Interviewer: Which surface of the target does this antibody Fv cover?

Designer: It sits over a turn between two strands of a DUF6482 family protein from Pseudomonas aeruginosa, and over a neighbouring loop. The structures and binding changes we discuss are a computational model's predictions, not observations.

Interviewer: The target sequence is: MNMQDLAGRVQAGHIDALHLVSLEGGIYVLEAQMGGRAYPVEDDLGQPVSLRSVEHARQVLRGLDRVPVSLVS

The starting heavy and light chains are: VH: QVQLVESGGGVVQPGRSLRLSCAASGFTFSSYAMHWVRQAPGKGLEWVAVIFSRPSIKYYTDSVKGRFTISRDNSKNTLYLQMNTLRAEDTAVYYCARDLNSDPDPDSLALSVWGKGTTVTVSS VL: DIQMTQSPSSLSASVGDRVTITCRASQSISKYLNWYQQKPGKAPKLLIYAASSLQSGVPSRFSGSGSGTDFTLTISSLQPEDFATYYCQQDYSLAFTFGGGTKVEIK

Folding the sequences together gives this model.
């Protein structure tokens, strides 16, 4: 789902949690937990949003405070 | 000694499919992100795809999305690139590559180990 | 995608010369810039990662500098084995794009 879809689903109460997934090389990606499944959070081109710090992730997720965010390895 | 050996290259017609393999040895394959990089004749390097140690996490360069699939079999220490709907512009040497390190992370995805490459030629 | 622009595209130099190759990113990539060397018919070899970190086994005449958008690879005293093509690559964000390359030739 892209960031706009994510925001709408958070507002609708469909998102159980957000996972900030720490990958090799110090890169992070976002997954939305919905209905017992994980969904990649993507940009407008259908690529997963990739991040280089927890601080950058916090800025990207501003306004989505309704759902818990977990750092996952 | 760390080693990557590509295979499966060949000459194929446009629209056909080809599967590349990369056999890994000398390191814990399942702990590393793995990449494909290609180089067209007389041209520069082009990053093609990555698959992470979580194999559901994959990315592709735009020109191959929907046509190529990167995958891995950790039980066989093997990386794959399934190439469908091949085009003339896919003609290149394809390199398998491993990044620097899984732990402790050097905060880098630099490609420290490369295979010898396998050649794909797409021509009618 | 982040565009990586290398300059010059080629250069001619003599053994012993100081050689500088530049790489510019279309947006800030912090320190996430790698340098590779490739000789004809061979796979690329990693030289520098994270803008300035020297890969194991790479001679100390190679150095990298820069941060943000502007990066340099320097060869302090060119040796006969350094005639090759050099590539930069960003690994700040996907897709991990390469520069167009700089061919270093003997004068």
């Amino acid at each position: 789902m892209n960031m706009q879809d994510l925001a709408g689903r958070v507002q609708a109460g469909h998102i159980d949690a957000l996972h900030l997934v720490s990958l090799e090389g110090g890169i992070y990606v976002l997954e939305a937990q919905m209905g017992g499944r994980a969904y990649p959070v993507e940009d407008d081109l259908g690529q997963p949003v990739s991040l280089r710090s927890v601080e950058h992730a916090r800025q990207v997720l501003r306004g989505l405070d309704r759902v818990p965010v977990s750092l996952v390895s | 000694q760390v080693q990557l050996v590509e295979s499966g290259g060949g000459v194929v017609q446009p629209g056909r499919s080809l599967r590349l393999s990369c056999a890994a040895s000398g390191f814990t394959f399942s702990s590393y992100a793995m990449h494909w990089v290609r180089q067209a004749p007389g041209k520069g390097l082009e990053w093609v795809a990555v698959i992470f140690s979580r194999p559901s996490i994959k990315y592709y360069t735009d020109s191959v999305k929907g046509r190529f699939t990167i995958s891995r079999d950790n039980s066989k220490n093997t990386l794959y690139l399934q190439m469908n709907t091949l085009r003339a512009e896919d003609t290149a040497v394809y390199y398998c590559a491993r990044d620097l390190n899984s732990d402790p992370d050097p905060d880098s995805l630099a490609l420290s180990v490369w295979g010898k490459g396998t050649t794909v030629t797409v021509s009618s | 995608d982040i565009q990586m622009t290398q300059s010059p595209s080629s250069l001619s130099a003599s053994v012993g010369d100081r050689v500088t190759i530049t790489c510019r990113a279309s947006q800030s990539i912090s320190k996430y810039l790698n340098w590779y060397q490739q000789k004809p018919g061979k796979a690329p070899k990693l030289l520098i990662y994270a803008a300035s970190s020297l890969q194991s086994g790479v001679p100390s005449r190679f150095s990298g500098s820069g941060s943000g958008t502007d990066f340099t690879l320097t060869i302090s005293s060119l040796q006969p084995e350094d005639f090759a093509t050099y590539y930069c690559q960003q690994d700040y964000s996907l897709a991990f794009t390469f520069g167009g390359g700089t061919k270093v030739e003997i004068k």

With each chain numbered sequentially, what meets what?

Designer: The heavy chain surrounds target L23, E24, G25 and I27 at the turn and reaches Q47 and P48 in the loop. The light chain gathers mainly around target R52.

Interviewer: Trial 1 combines light D91S, Y92Q and L94N in CDR-L3. D91 forms a salt bridge and a backbone hydrogen bond with target R52, Y92 rests against that arginine, and the L94 backbone bonds to target S50. What is the expected outcome?

Designer: Probably diminished binding, so the starting design remains the working design. No reliable bound arrangement emerges. Losing the charge partner of R52 is a plausible cause, but the edits cannot be separated.

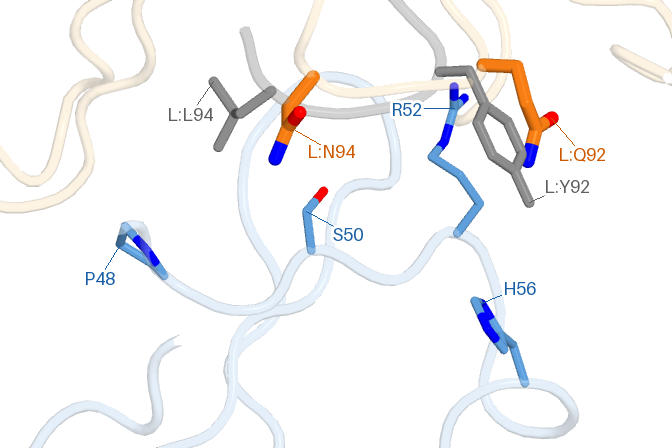
Light Y92Q and L94N, with old side chains gray and new ones orange, beside target P48, S50, R52 and H56 in blue. Throughout, dashed lines are the polar contacts of just the one model drawn; the text counts only contacts that most of the models share.

Interviewer: Trial 2 is light L94A alone, at the residue whose backbone bonds to target S50. Can it be regarded as beneficial?

Designer: No, it is predicted to be inconsequential and is not kept. Alanine makes the same backbone bond, suggesting that the leucine side chain adds little. Heavy Y59 gains contacts along target Q47, P48 and S50, without evident benefit.

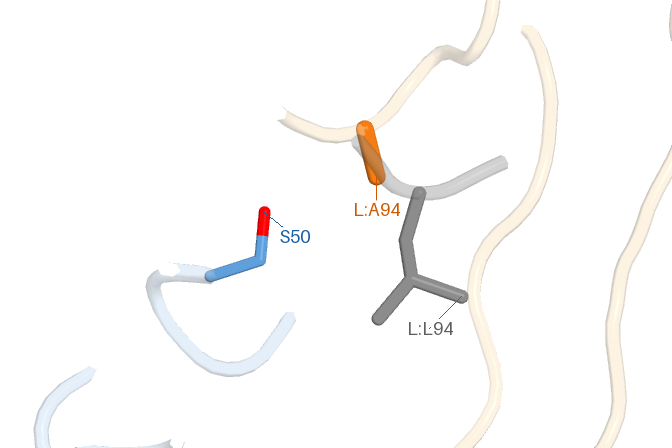
Light L94A beside target S50.

Interviewer: Trial 3 is light Y32V in CDR-L1, where the tyrosine lies against target R52. Any binding benefit?

Designer: None. It's a predicted liability and is dropped. Valine hardly reaches R52, and the bond from light L94 to target S50 disappears. An aromatic ring probably gives the flat end of arginine a broad surface that valine cannot supply.

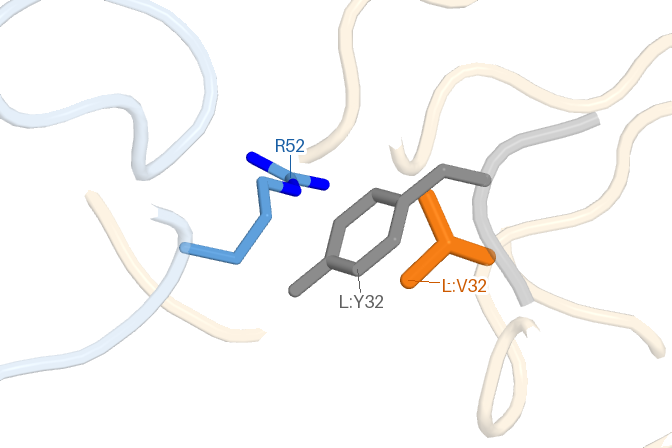
Light Y32V beside target R52.

Interviewer: Trial 4 is heavy S53H in CDR-H2. The serine hydrogen-bonds to target E24 through both backbone and side chain. What is expected?

Designer: Probably unchanged binding, so serine stays. Histidine preserves both bonds and adds packing against target L23 and E24. The hydrogen bonding may be what counts here, with extra bulk merely tolerated.

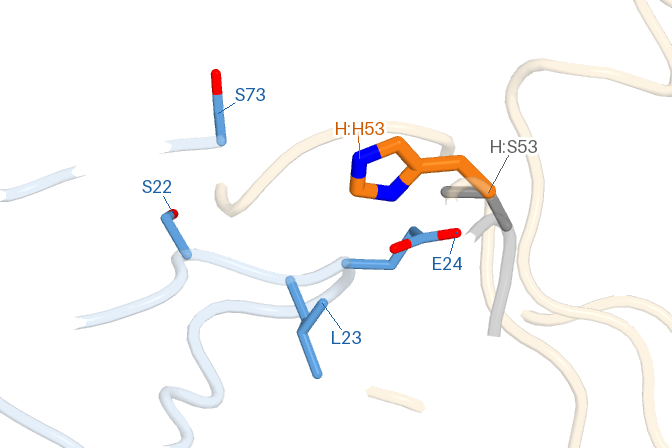
Heavy S53H with target S22, L23, E24 and S73.

Interviewer: Trial 5 joins heavy Y59F, heavy D105S and light L94A. Y59 contacts target V29 and P48, D105 touches target G25 and bonds to its backbone, and L94 has its backbone bond to target S50. Is the combination beneficial?

Designer: Yes, it is predicted to be, and it becomes the working design. F59 lies against P48 and S50, S105 has no lasting target contact, and A94 keeps the backbone bond. Heavy R54 loses its salt bridge to target E31. Removing a hydroxyl or a charge may lower the cost of shedding water on binding, but neither heavy edit is isolated, and L94A alone is neutral.

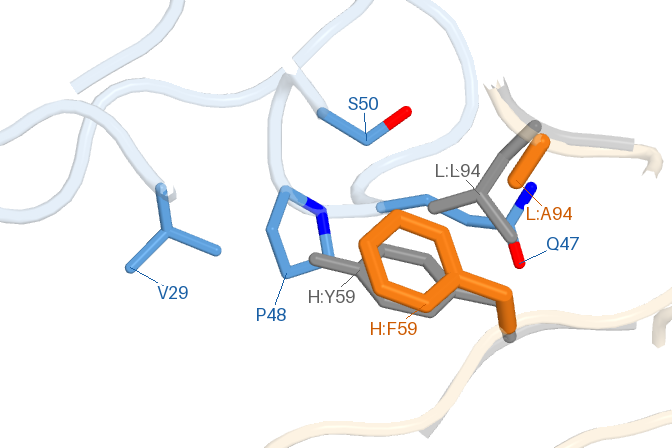
Heavy Y59F and light L94A with target V29, Q47, P48 and S50, the old binder overlaid on the new pose.

Interviewer: Trial 6 pairs heavy L109E with light Y32D. L109, in CDR-H3, covers target E24, G25 and I27, while Y32 flanks target R52. Any benefit from these?

Designer: None. Predicted binding is far worse, and both are discarded. The complex cannot be placed with confidence, so the explanation is inference: glutamate brings negative charge beside hydrophobic I27 and acidic E24, while aspartate removes the ring beside R52. Either or both could be responsible.

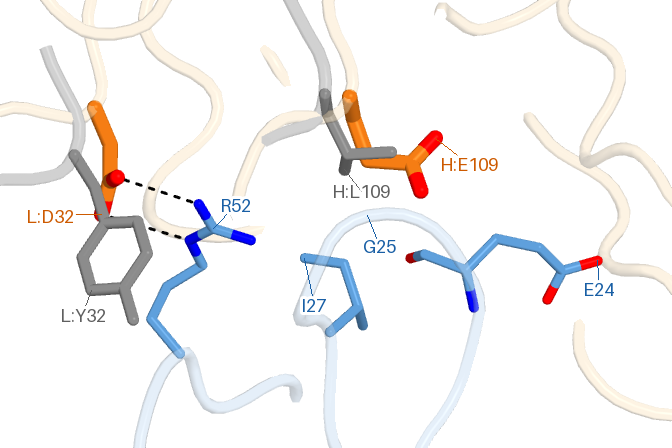
Heavy L109E and light Y32D with target E24, G25, I27 and R52.

Interviewer: Trial 7 is heavy D99T, at a CDR-H3 aspartate that only grazes target E24. What is the expected result?

Designer: Probably improved binding, and the edit is carried forward. Threonine makes no persistent target contact, but heavy R54 regains its salt bridge to target E31 and settles against V21 and L23. A likely reason for the gain is relief of repulsion between the aspartate and E24, since like charges repel even without close packing.

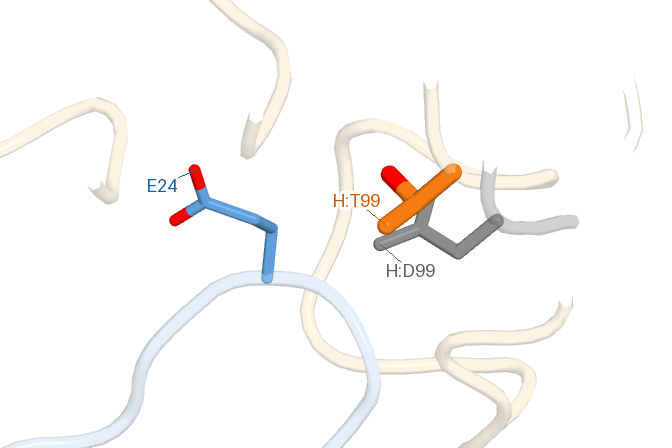
Heavy D99T near target E24.

Interviewer: Trial 8 combines heavy P106H and light A95R. The proline brushes target G25, and the alanine has no stable target contact. Can these be regarded as beneficial?

Designer: Yes, modelled binding improves, and both join the working design. H106 only skims target G25 and G26, while R95 forms a salt bridge with target D43 and leans on Q47. Light Y92 gains a backbone bond to target R52, though heavy D103 and P104 lose theirs to the turn. The gain could come from the new charge pair or from a rearranged CDR-H3.

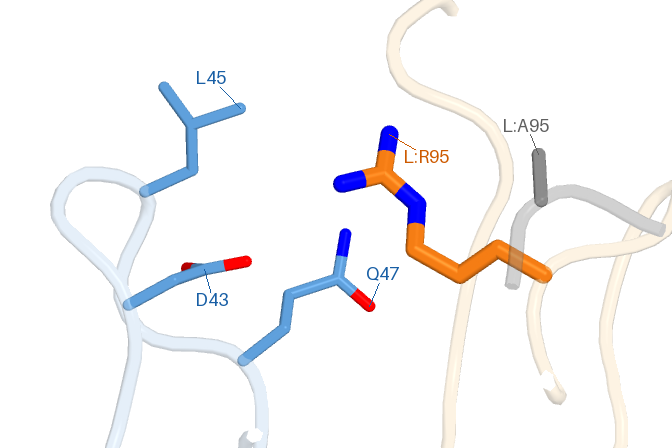
Light A95R with target D43, L45 and Q47.

Interviewer: Trial 9 is light Y32R, replacing the ring that lies against target R52. Any binding benefit?

Designer: None. It's a computed liability, so tyrosine stays. The arginine bonds to the backbone of target G25 and still contacts R52, but puts positive charge beside positive charge. Several heavy-chain contacts with the turn also vanish. Repulsion probably contributes, and together with the valine result this suggests a preference for an uncharged ring.

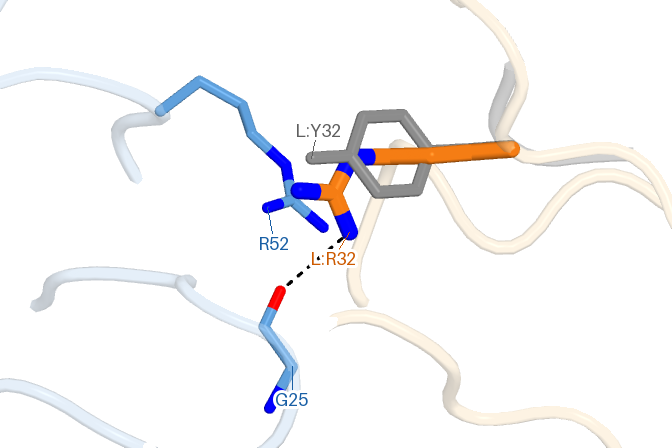
Light Y32R with target G25 and R52, the old binder overlaid on the new pose.

Interviewer: Trial 10 makes heavy F59Y and H106S. F59 rests on target P48 and S50, and H106 lightly touches target G25 and G26. What should happen to binding?

Designer: It is expected to diminish, and neither edit is kept. Y59 adds contact with target Q47 and a bond to the P48 backbone, while S106 bonds backbone to backbone with G26. Heavy R54 and light R95 lose some packing. The contacts don't clearly explain the decline, but added hydrogen bonds evidently guarantee nothing.

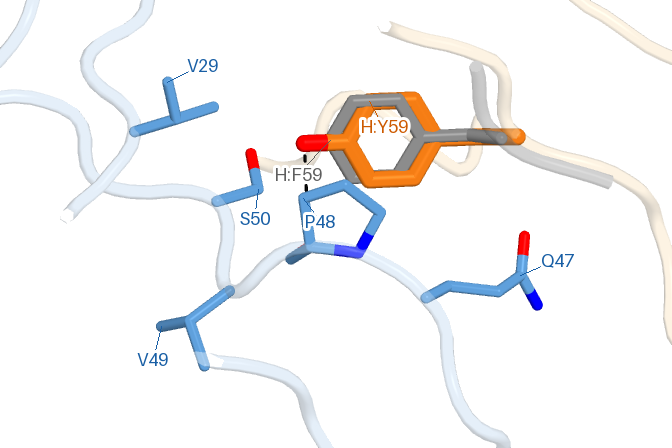
Heavy F59Y with target V29, Q47, P48, V49 and S50.

Interviewer: Trial 11 is light R95K. The arginine pairs with target D43 and lies against Q47. Is lysine beneficial?

Designer: No, it is inconsequential in the prediction, and arginine stays. Lysine only brushes target L45 and Q47, with no salt bridge. That bridge may be worth little, although lysine does retain the positive charge.

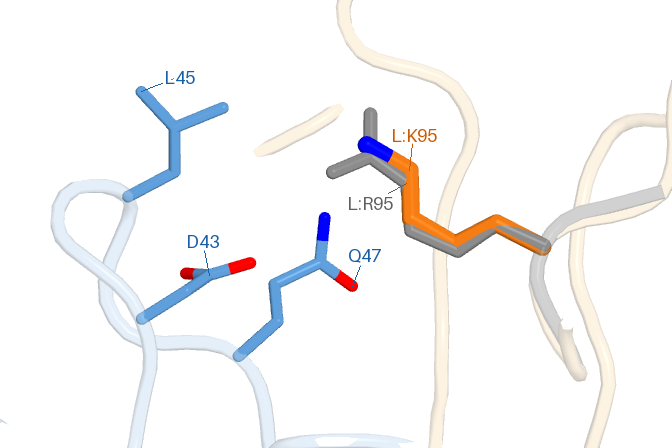
Light R95K with target D43, L45 and Q47.

Interviewer: Trial 12, light R95L, puts an uncharged side chain in place of that same partner of target D43 and Q47. Any benefit?

Designer: No predicted benefit, no harm, and arginine again stays. Leucine scarcely meets either residue, so even the charge appears dispensable. This weakens the salt bridge as the explanation for trial 8, without establishing heavy P106H as the cause.

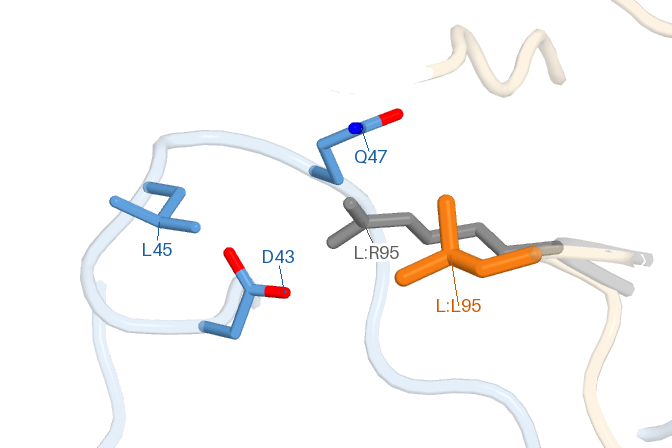
Light R95L with target D43, L45 and Q47.

Interviewer: Trial 13 brings heavy S31Q, heavy S108D and light D91E. S31 grazes target E24, S108 bonds backbone to backbone with target G25, and D91 has its salt bridge and backbone bond to target R52. What is the expected outcome?

Designer: Probably weaker binding, so the working design stands. Q31 remains peripheral and E91 keeps both interactions with R52, but D108 loses the bond to G25. Light Y92 also loses its bond to R52, and light R95 its salt bridge. A disturbed fit at the turn is plausible, though no single edit can be blamed.

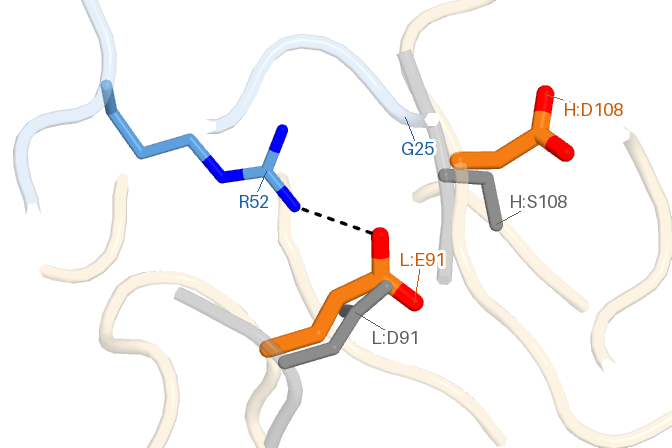
Light D91E and heavy S108D with target G25 and R52.

Interviewer: Trial 14 pairs heavy D107E with light D91T. Both aspartates form salt bridges with target R52. Can this be regarded as beneficial?

Designer: No, it is predicted to be detrimental and is set aside. E107 makes only glancing contact with target G25 and R52, and T91 retains just the backbone bond. Heavy S108 also loses its bond to G25. Leaving R52 without these charge partners is the likely cost, and the longer glutamate apparently fails to position its charge as aspartate does.

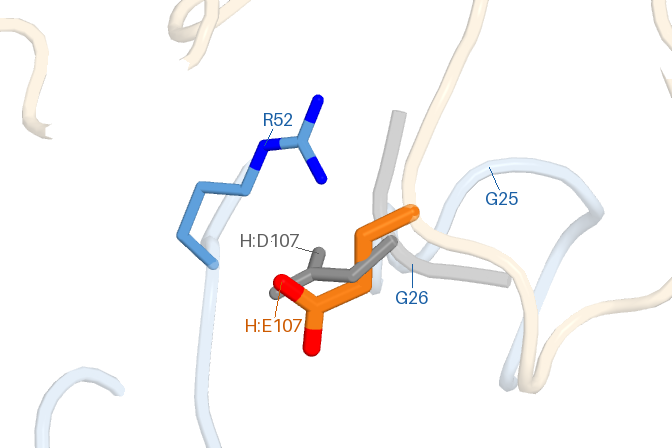
Heavy D107E with target G25, G26 and R52.

Interviewer: Trial 15 makes heavy I57T, P104L and D107G. I57 contacts target L23 and V29, P104 also meets L23, and D107 pairs with target R52. Any binding benefit?

Designer: None. The set is a predicted liability and is not kept. T57 holds L23 but loses V29, L104 has no consistent target contact, and G107 cannot form the salt bridge. The bond from heavy S108 to target G25 goes too. Lost hydrophobic cover and charge pairing probably outweigh the new hydrogen bonds elsewhere, though each edit's share is unknown.

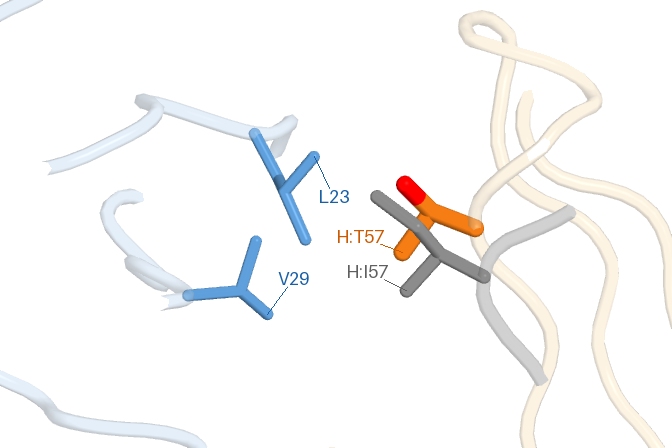
Heavy I57T with target L23 and V29.

Interviewer: Which design comes out best overall?

Designer: The working design from trial 8, carrying heavy Y59F, D99T, D105S and P106H with light L94A and A95R. Its predicted binding is far better than the start's, and its interface is modelled with confidence.

Its sequence is: VH: QVQLVESGGGVVQPGRSLRLSCAASGFTFSSYAMHWVRQAPGKGLEWVAVIFSRPSIKFYTDSVKGRFTISRDNSKNTLYLQMNTLRAEDTAVYYCARTLNSDPSHDSLALSVWGKGTTVTVSS VL: DIQMTQSPSSLSASVGDRVTITCRASQSISKYLNWYQQKPGKAPKLLIYAASSLQSGVPSRFSGSGSGTDFTLTISSLQPEDFATYYCQQDYSARFTFGGGTKVEIK

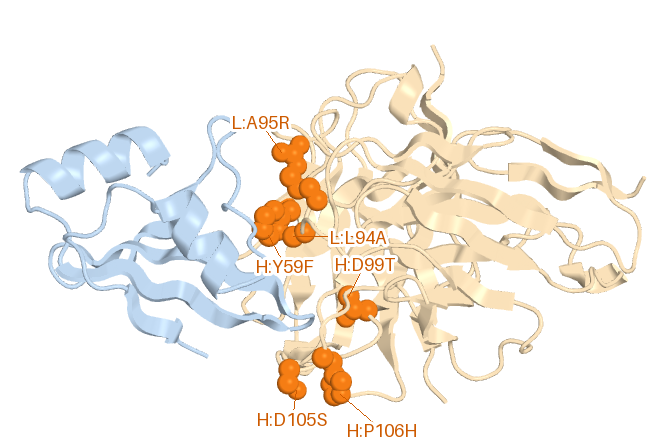
The whole final complex, with the target pale blue, the binder pale orange and side chains that differ from the start as orange spheres.

Interviewer: What does this target want from a binder?

Designer: The predictions favor enclosing target R52 with short acidic side chains at heavy 107 and light 91 and aromatic rings at light 32 and 92. Only light 32 is probed alone, so the rest is inferred from contacts and combined edits.

At the turn, they favor hydrophobic cover for target L23 and I27 from heavy F52, I57, P104 and L109, hydrogen bonds to target E24 from uncharged heavy A33 and S53, and a backbone bond from heavy S108 to target G25. Along the loop, phenylalanine at heavy 59 seems to suit target P48, while light 94 works through its backbone and light 95 accepts arginine, lysine or leucine.

They argue against acidic side chains near target E24, most directly at heavy 99, against a positive charge beside target R52, and against stripping that arginine of its flanking ring or its acidic partners.